Single replacements in a nanobody directed at a NigD-like protein

The target was a NigD-like C-terminal beta sandwich domain-containing protein from Bacteroidales, and the sequence used may represent one domain of it. The site consisted of several beta strands and adjoining loops.

Target sequence: MKSSSFFYKTLITATAIISSIGLQSCLDDDDNNNYYYNRYPKALVTVKSSIDETFFLQLDDSTTLLPVNLSASPYGDKEVRALVNYEEVDKPSGIYNKAIQINWIDSILTKSIAPDLGDDNDKVYGTDPVEIVKDWVTIAEDGYLTLRFRTLWGGNRKPHFVNLLLGQDPENPYEVEFRHHAYGDIYGEKADALVAFKLDGLPDTKGKTVKLKLKWQSFNGEKSVEFDYCTRRSVNPQSSAITTVRSNFKMK

Starting nanobody sequence: DVQLVESGGGLVQAGGSLRVSCAASGRTFSTYRMGWFRQAPGKEREFVAAIGSGIGRTYYADSVKGRFTISRDSAKNTVYLQMNSLKPEDTAVYYCAAFEGYIFGDIYKRDWPDYWGQGTQVTVSS

Residues were numbered sequentially along each chain, without an antibody numbering scheme. All structures and binding outcomes were predictions, with no experimental affinity data behind them. Each step made one replacement in the parent sequence, meaning the best design up to that point.

Step 1. G52→R replaced a CDR2 glycine that lay in marginal contact with target D106. Our calculations indicated that it strongly disfavored complex formation. No reliable pose emerged, and the parent sequence was kept. Although arginine could in principle pair with aspartate, there was probably no room for it here.

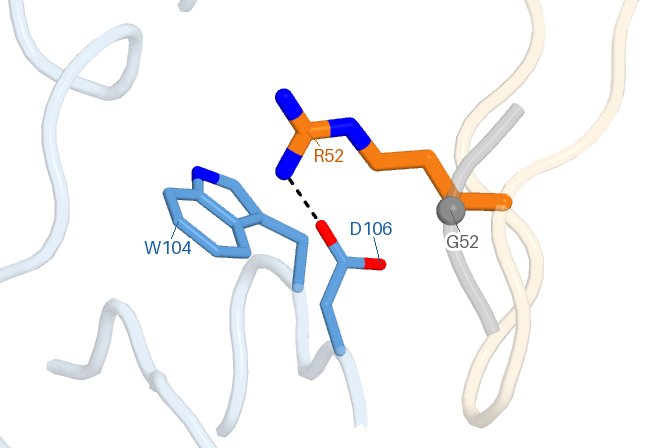
Binder G52→R near target W104 and D106, with the old side chain in gray, the new one in orange and target residues in blue. Each close-up shows one of several predicted models, with close polar atoms joined by dashes; the text follows the consensus of the predictions, so the two can differ.

Step 2. R57→P replaced a CDR2 arginine that hydrogen-bonded to the backbone of target R39 and rested against target W104. With proline, the binder was predicted to grip the target about as well, so the parent sequence stayed. In a shifted pose, proline lay against target W104 and D106. This packing may have offset the lost hydrogen bond.

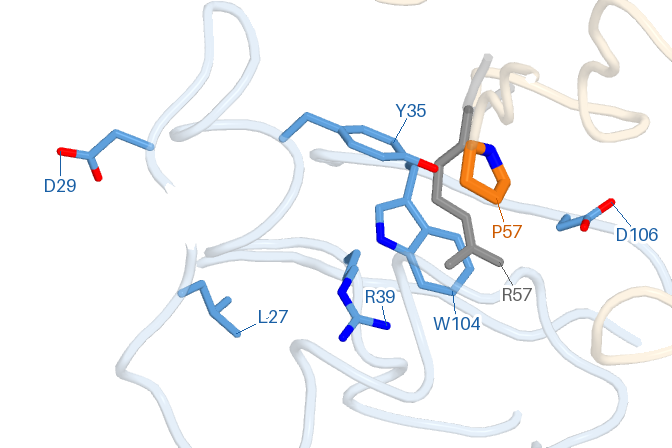
Binder R57→P with target D29, R39, W104 and D106.

Step 3. G54→F replaced a CDR2 glycine that grazed target P74, Y75 and I105. Predicted binding fell far below that of the parent sequence, which was retained. The variant could not be placed with confidence. The ring may have been too bulky, or the loop may have needed a backbone conformation favored by glycine.

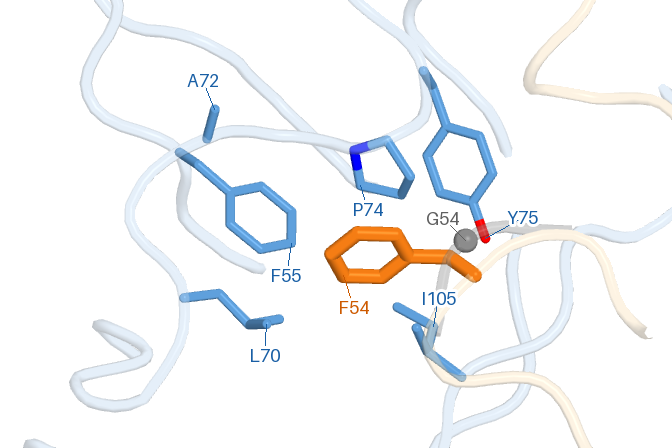
Binder G54→F with target L70, P74, Y75 and I105.

Step 4. S53→F replaced a CDR2 serine that hydrogen-bonded to target D106 and S107 through its side chain, and to that same aspartate through its backbone. The variant was predicted to bind far less tightly than the parent sequence and was dropped. It had no dependable pose. Phenylalanine removed the hydroxyl and probably crowded a compact polar contact.

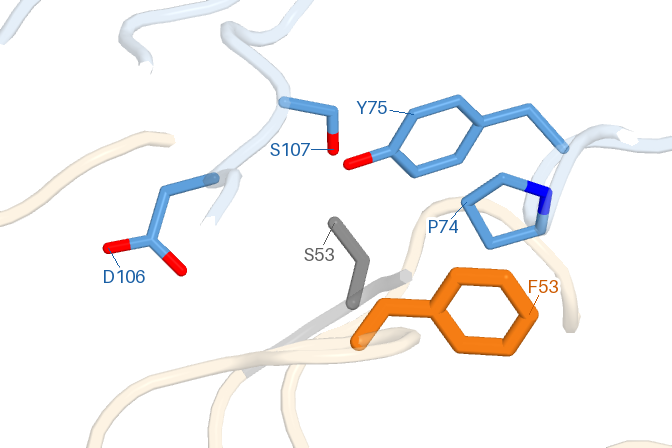
Binder S53→F with target P74, Y75, D106 and S107.

Step 5. R33→D reversed the charge of a CDR1 residue that only lightly contacted target D106. The model suggested much lower affinity than before, and the parent sequence stood. No convincing complex was obtained. Repulsion between the new aspartate and target D106 was a plausible cause.

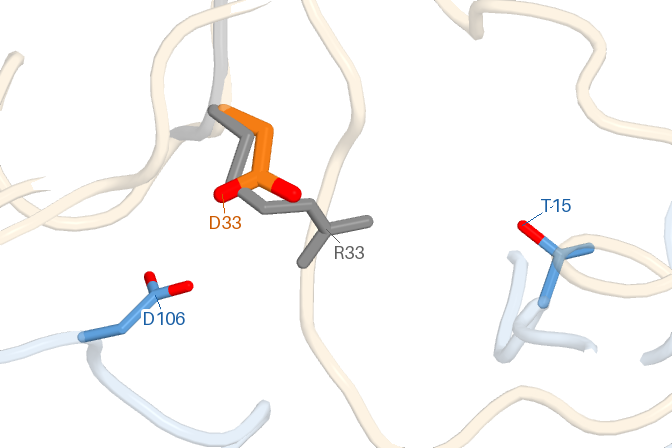
Binder R33→D, laid onto the earlier design's pose, with target T15 and D106.

Step 6. G101→S replaced a CDR3 glycine at the fringe of target L109. The prediction was that binding would be essentially untouched, and the replacement was not adopted. The pose moved, but serine made the same faint contact. The position apparently had room for a small side chain without rewarding this one.

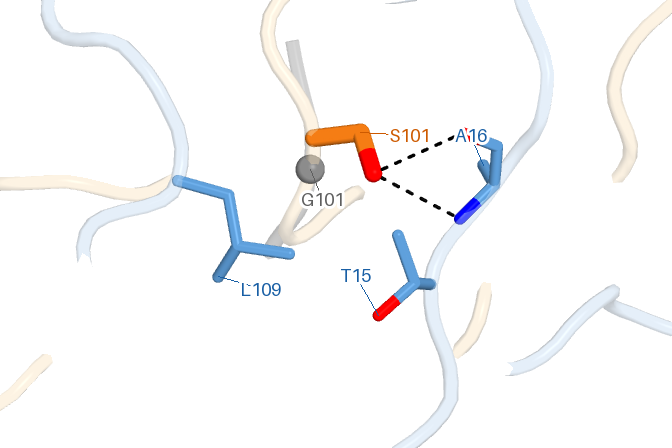
Binder G101→S with target T15, A16 and L109.

Step 7. F104→I replaced a CDR3 phenylalanine that lay against target C26, L27, D192 and L194. Our calculations indicated that it favored complex formation, and the variant became the parent sequence. In the adjusted pose, isoleucine contacted target R148, D192 and L194 and formed a backbone-to-backbone hydrogen bond with D192. Binder G54 gained a similar bond to target I105, and binder R57 a salt bridge to target D106. The smaller, beta-branched side chain may have helped CDR3 settle along the target strand.

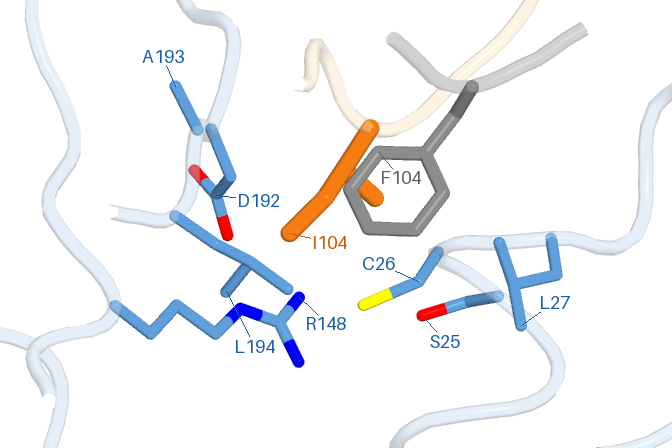
Binder F104→I with target C26, L27, R148, D192 and L194.

Step 8. P113→Y replaced a CDR3 proline that had no stable contact with the target. With tyrosine, the binder was predicted to grip better, and this variant became the parent sequence. Tyrosine also made no lasting contact, but the pose changed. Binder T31 now met target Y75, binder R33 formed a salt bridge with target D106, and binder E100 met target L109. Hydrogen bonds from binder T31 to target S107 and binder G54 to target I105 were lost, as was the salt bridge from binder R110 to target E189. The benefit was presumably indirect, perhaps through an altered CDR3 conformation.

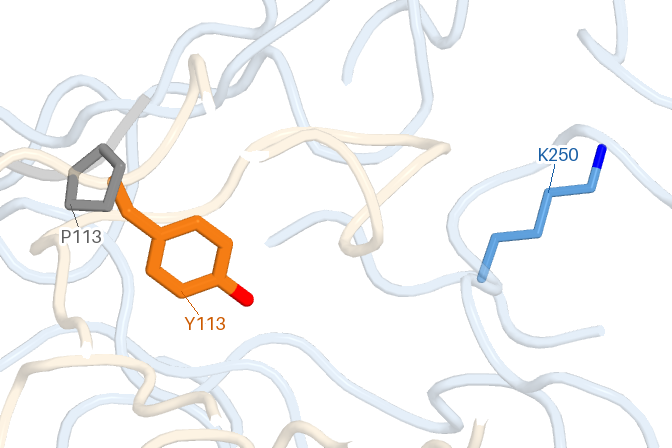
Binder P113→Y with target K250.

Step 9. D106→I replaced the binder's own D106, a CDR3 residue without persistent target contacts. Predicted binding was flat relative to the parent sequence, which was kept. Isoleucine found no steady partner either, and in the shifted pose binder I104 lost contact with target L194. The acidic side chain appeared dispensable.

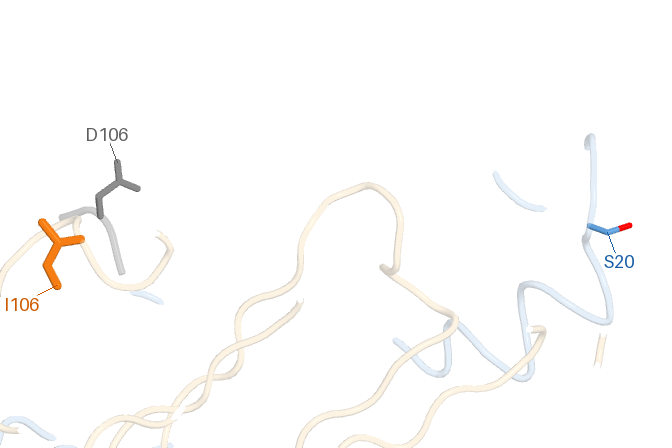
Binder D106→I with target S20.

Step 10. S53→M replaced the CDR2 serine, which by now hydrogen-bonded to target Y75 as well as D106 and S107. The variant was predicted to bind less tightly than the parent sequence and was set aside. Methionine bonded to those residues only through its backbone. As the pose moved, binder R33 and R57 gained contacts, but binder S30 and T31 left target Y75 and binder I55 left target W104. The missing hydroxyl and added length probably both contributed.

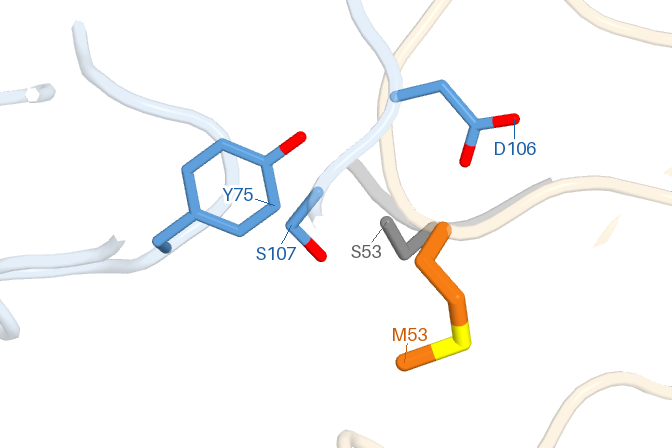
Binder S53→M with target Y75, D106 and S107.

Step 11. Y102→W replaced a CDR3 tyrosine that packed against target L83, D106 and L194 and shared a backbone hydrogen bond with L194. The model suggested lower affinity than before, so tyrosine was retained. Tryptophan preserved these contacts and also reached target I108. However, the pose shifted, separating binder I104 from target L194 and breaking a salt bridge between binder K109 and target E189. The larger ring may have displaced the rest of the loop.

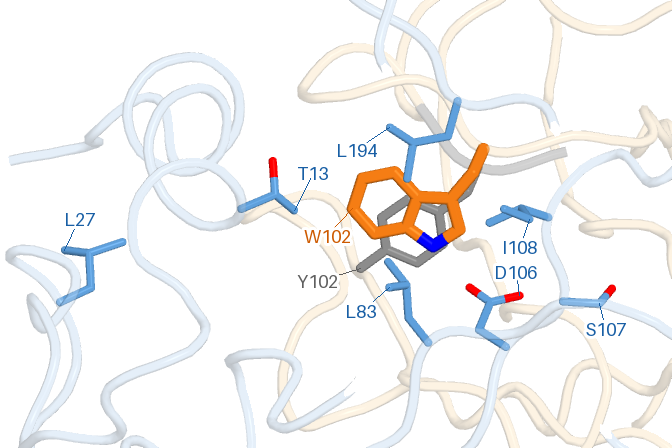
Binder Y102→W with target L83, D106, I108 and L194.

Step 12. E100→L replaced a CDR3 glutamate that rested on target L109. According to the prediction, binding would be compromised, and the parent sequence was left unchanged. Leucine still contacted target L109, but the altered pose separated binder T31 from target Y75 and binder I55 from target W104. The local contact did not explain the outcome, and glutamate may have helped position the loops.

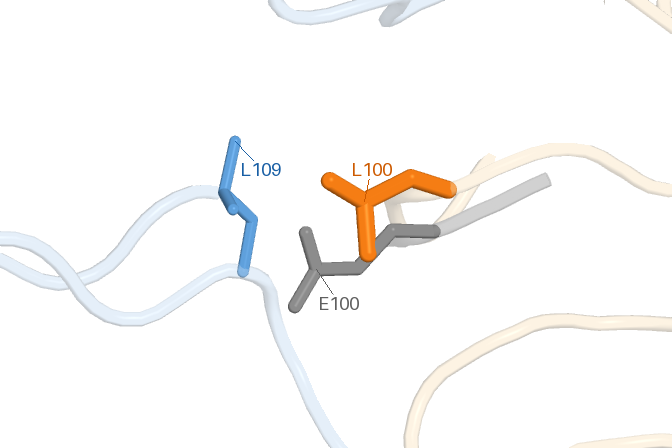
Binder E100→L with target L109.

Step 13. I103→R replaced a CDR3 isoleucine that skimmed target D192 and A193. Our calculations indicated that it was neutral toward complex formation, and it was not carried forward. Arginine brushed the same residues and target D29 without forming a salt bridge. Nearby acidic residues were apparently not enough to make a positive charge useful.

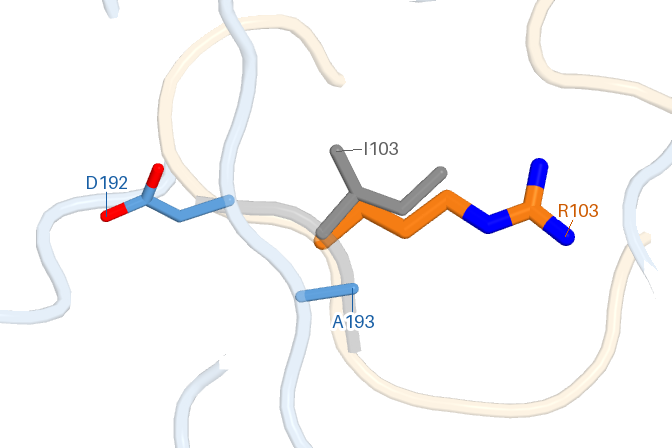
Binder I103→R with target D192 and A193.

Step 14. D106→G removed the side chain of the binder's CDR3 aspartate, which had no steady target partner. With glycine, the predicted grip was about the same, and the parent sequence remained. Glycine likewise made no stable contact. The pose shifted, with binder I104 leaving target L194 and binder W112 leaving target A191. Together with step 9, this suggested a permissive position.

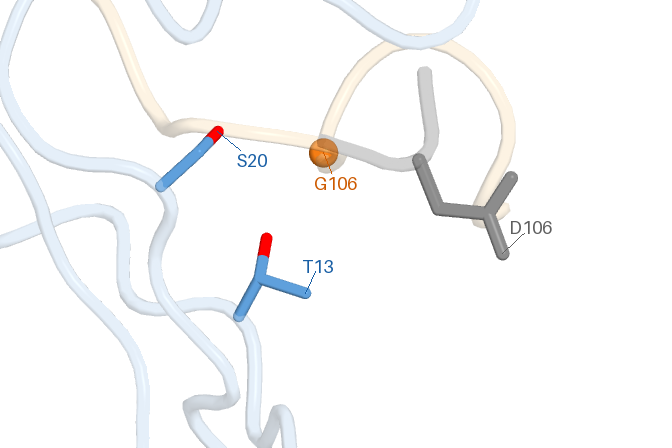
Binder D106→G with target T13 and S20.

Step 15. S53→K replaced the CDR2 serine that hydrogen-bonded to target Y75, D106 and S107. Predicted binding was sharply down against the parent sequence, which was kept. Lysine made backbone hydrogen bonds and lay against target S107, but formed no salt bridge with target D106. In the displaced pose, binder R57 gained packing on that aspartate, while binder T31 lost target Y75 and binder I55 lost packing on target W104 and I105. Like phenylalanine and methionine, lysine was probably too large and could not stand in for the hydroxyl.

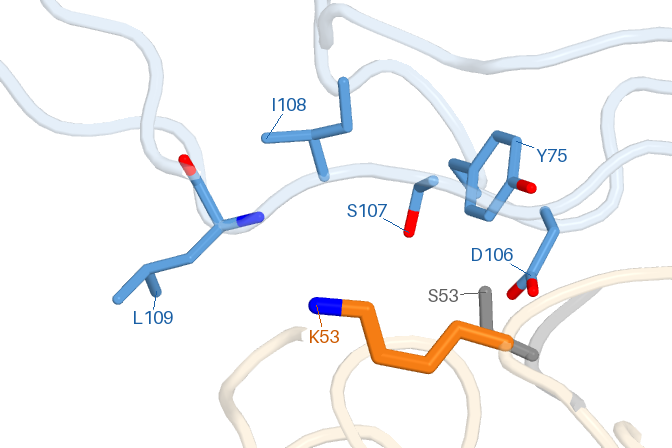
Binder S53→K with target Y75, D106 and S107.

Step 16. W112→L replaced a CDR3 tryptophan that lay against target W153 and A191. The variant was predicted to bind about as tightly as the parent sequence and was not adopted. Leucine kept only the W153 contact. As the pose moved, binder D111 also met target W153, binder R110 approached the like-charged target R157, and binder I104 left target L194. A smaller hydrophobic residue seemed sufficient here.

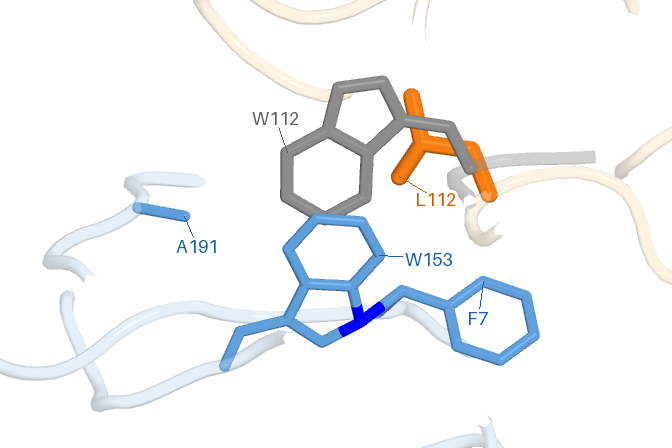
Binder W112→L with target W153 and A191.

Step 17. G54→R replaced the CDR2 glycine in glancing contact with target P74, Y75 and I105. The model suggested far lower affinity, and the parent sequence was retained. No trustworthy pose was found. Since arginine and phenylalanine fared alike, bulk or the loss of glycine's backbone freedom was a likelier cause than charge.

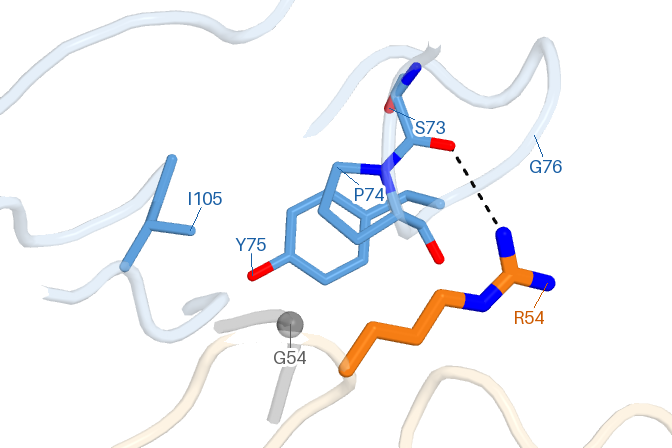
Binder G54→R with target P74, Y75 and I105.

The best design overall was that of step 8, carrying F104→I and P113→Y. It was predicted to bind far better than the starting nanobody, and its interface was modelled with confidence.

Final sequence: DVQLVESGGGLVQAGGSLRVSCAASGRTFSTYRMGWFRQAPGKEREFVAAIGSGIGRTYYADSVKGRFTISRDSAKNTVYLQMNSLKPEDTAVYYCAAFEGYIIGDIYKRDWYDYWGQGTQVTVSS

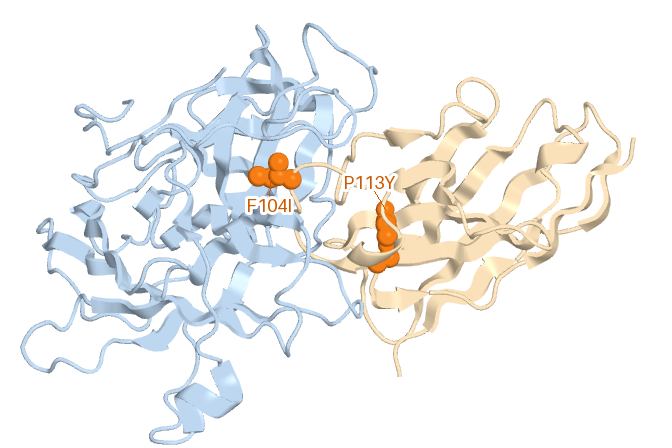
The final complex, with the target in pale blue, the binder in pale orange and the side chains that differ from the start as orange spheres.

Against this target, the predictions favored a compact CDR2, with glycine at binder positions 52 and 54 and the small hydroxyl-bearing S53 bonded to target Y75, D106 and S107. The neighboring binder I55 packed against target L70, W104 and I105, although it was never varied. In CDR1, they favored the positive R33 opposite target D106. In CDR3, they favored E100 over leucine, Y102 over tryptophan and I104 over phenylalanine, with binder positions 102 and 104 making backbone bonds to target L194 and D192. Tyrosine was preferred to proline at binder position 113, despite making no steady contact. Binder positions 57, 101, 103, 106 and 112 tolerated the replacements tried without gain. The changes most strongly disfavored were large side chains at binder positions 52 to 54 and a negative charge at position 33.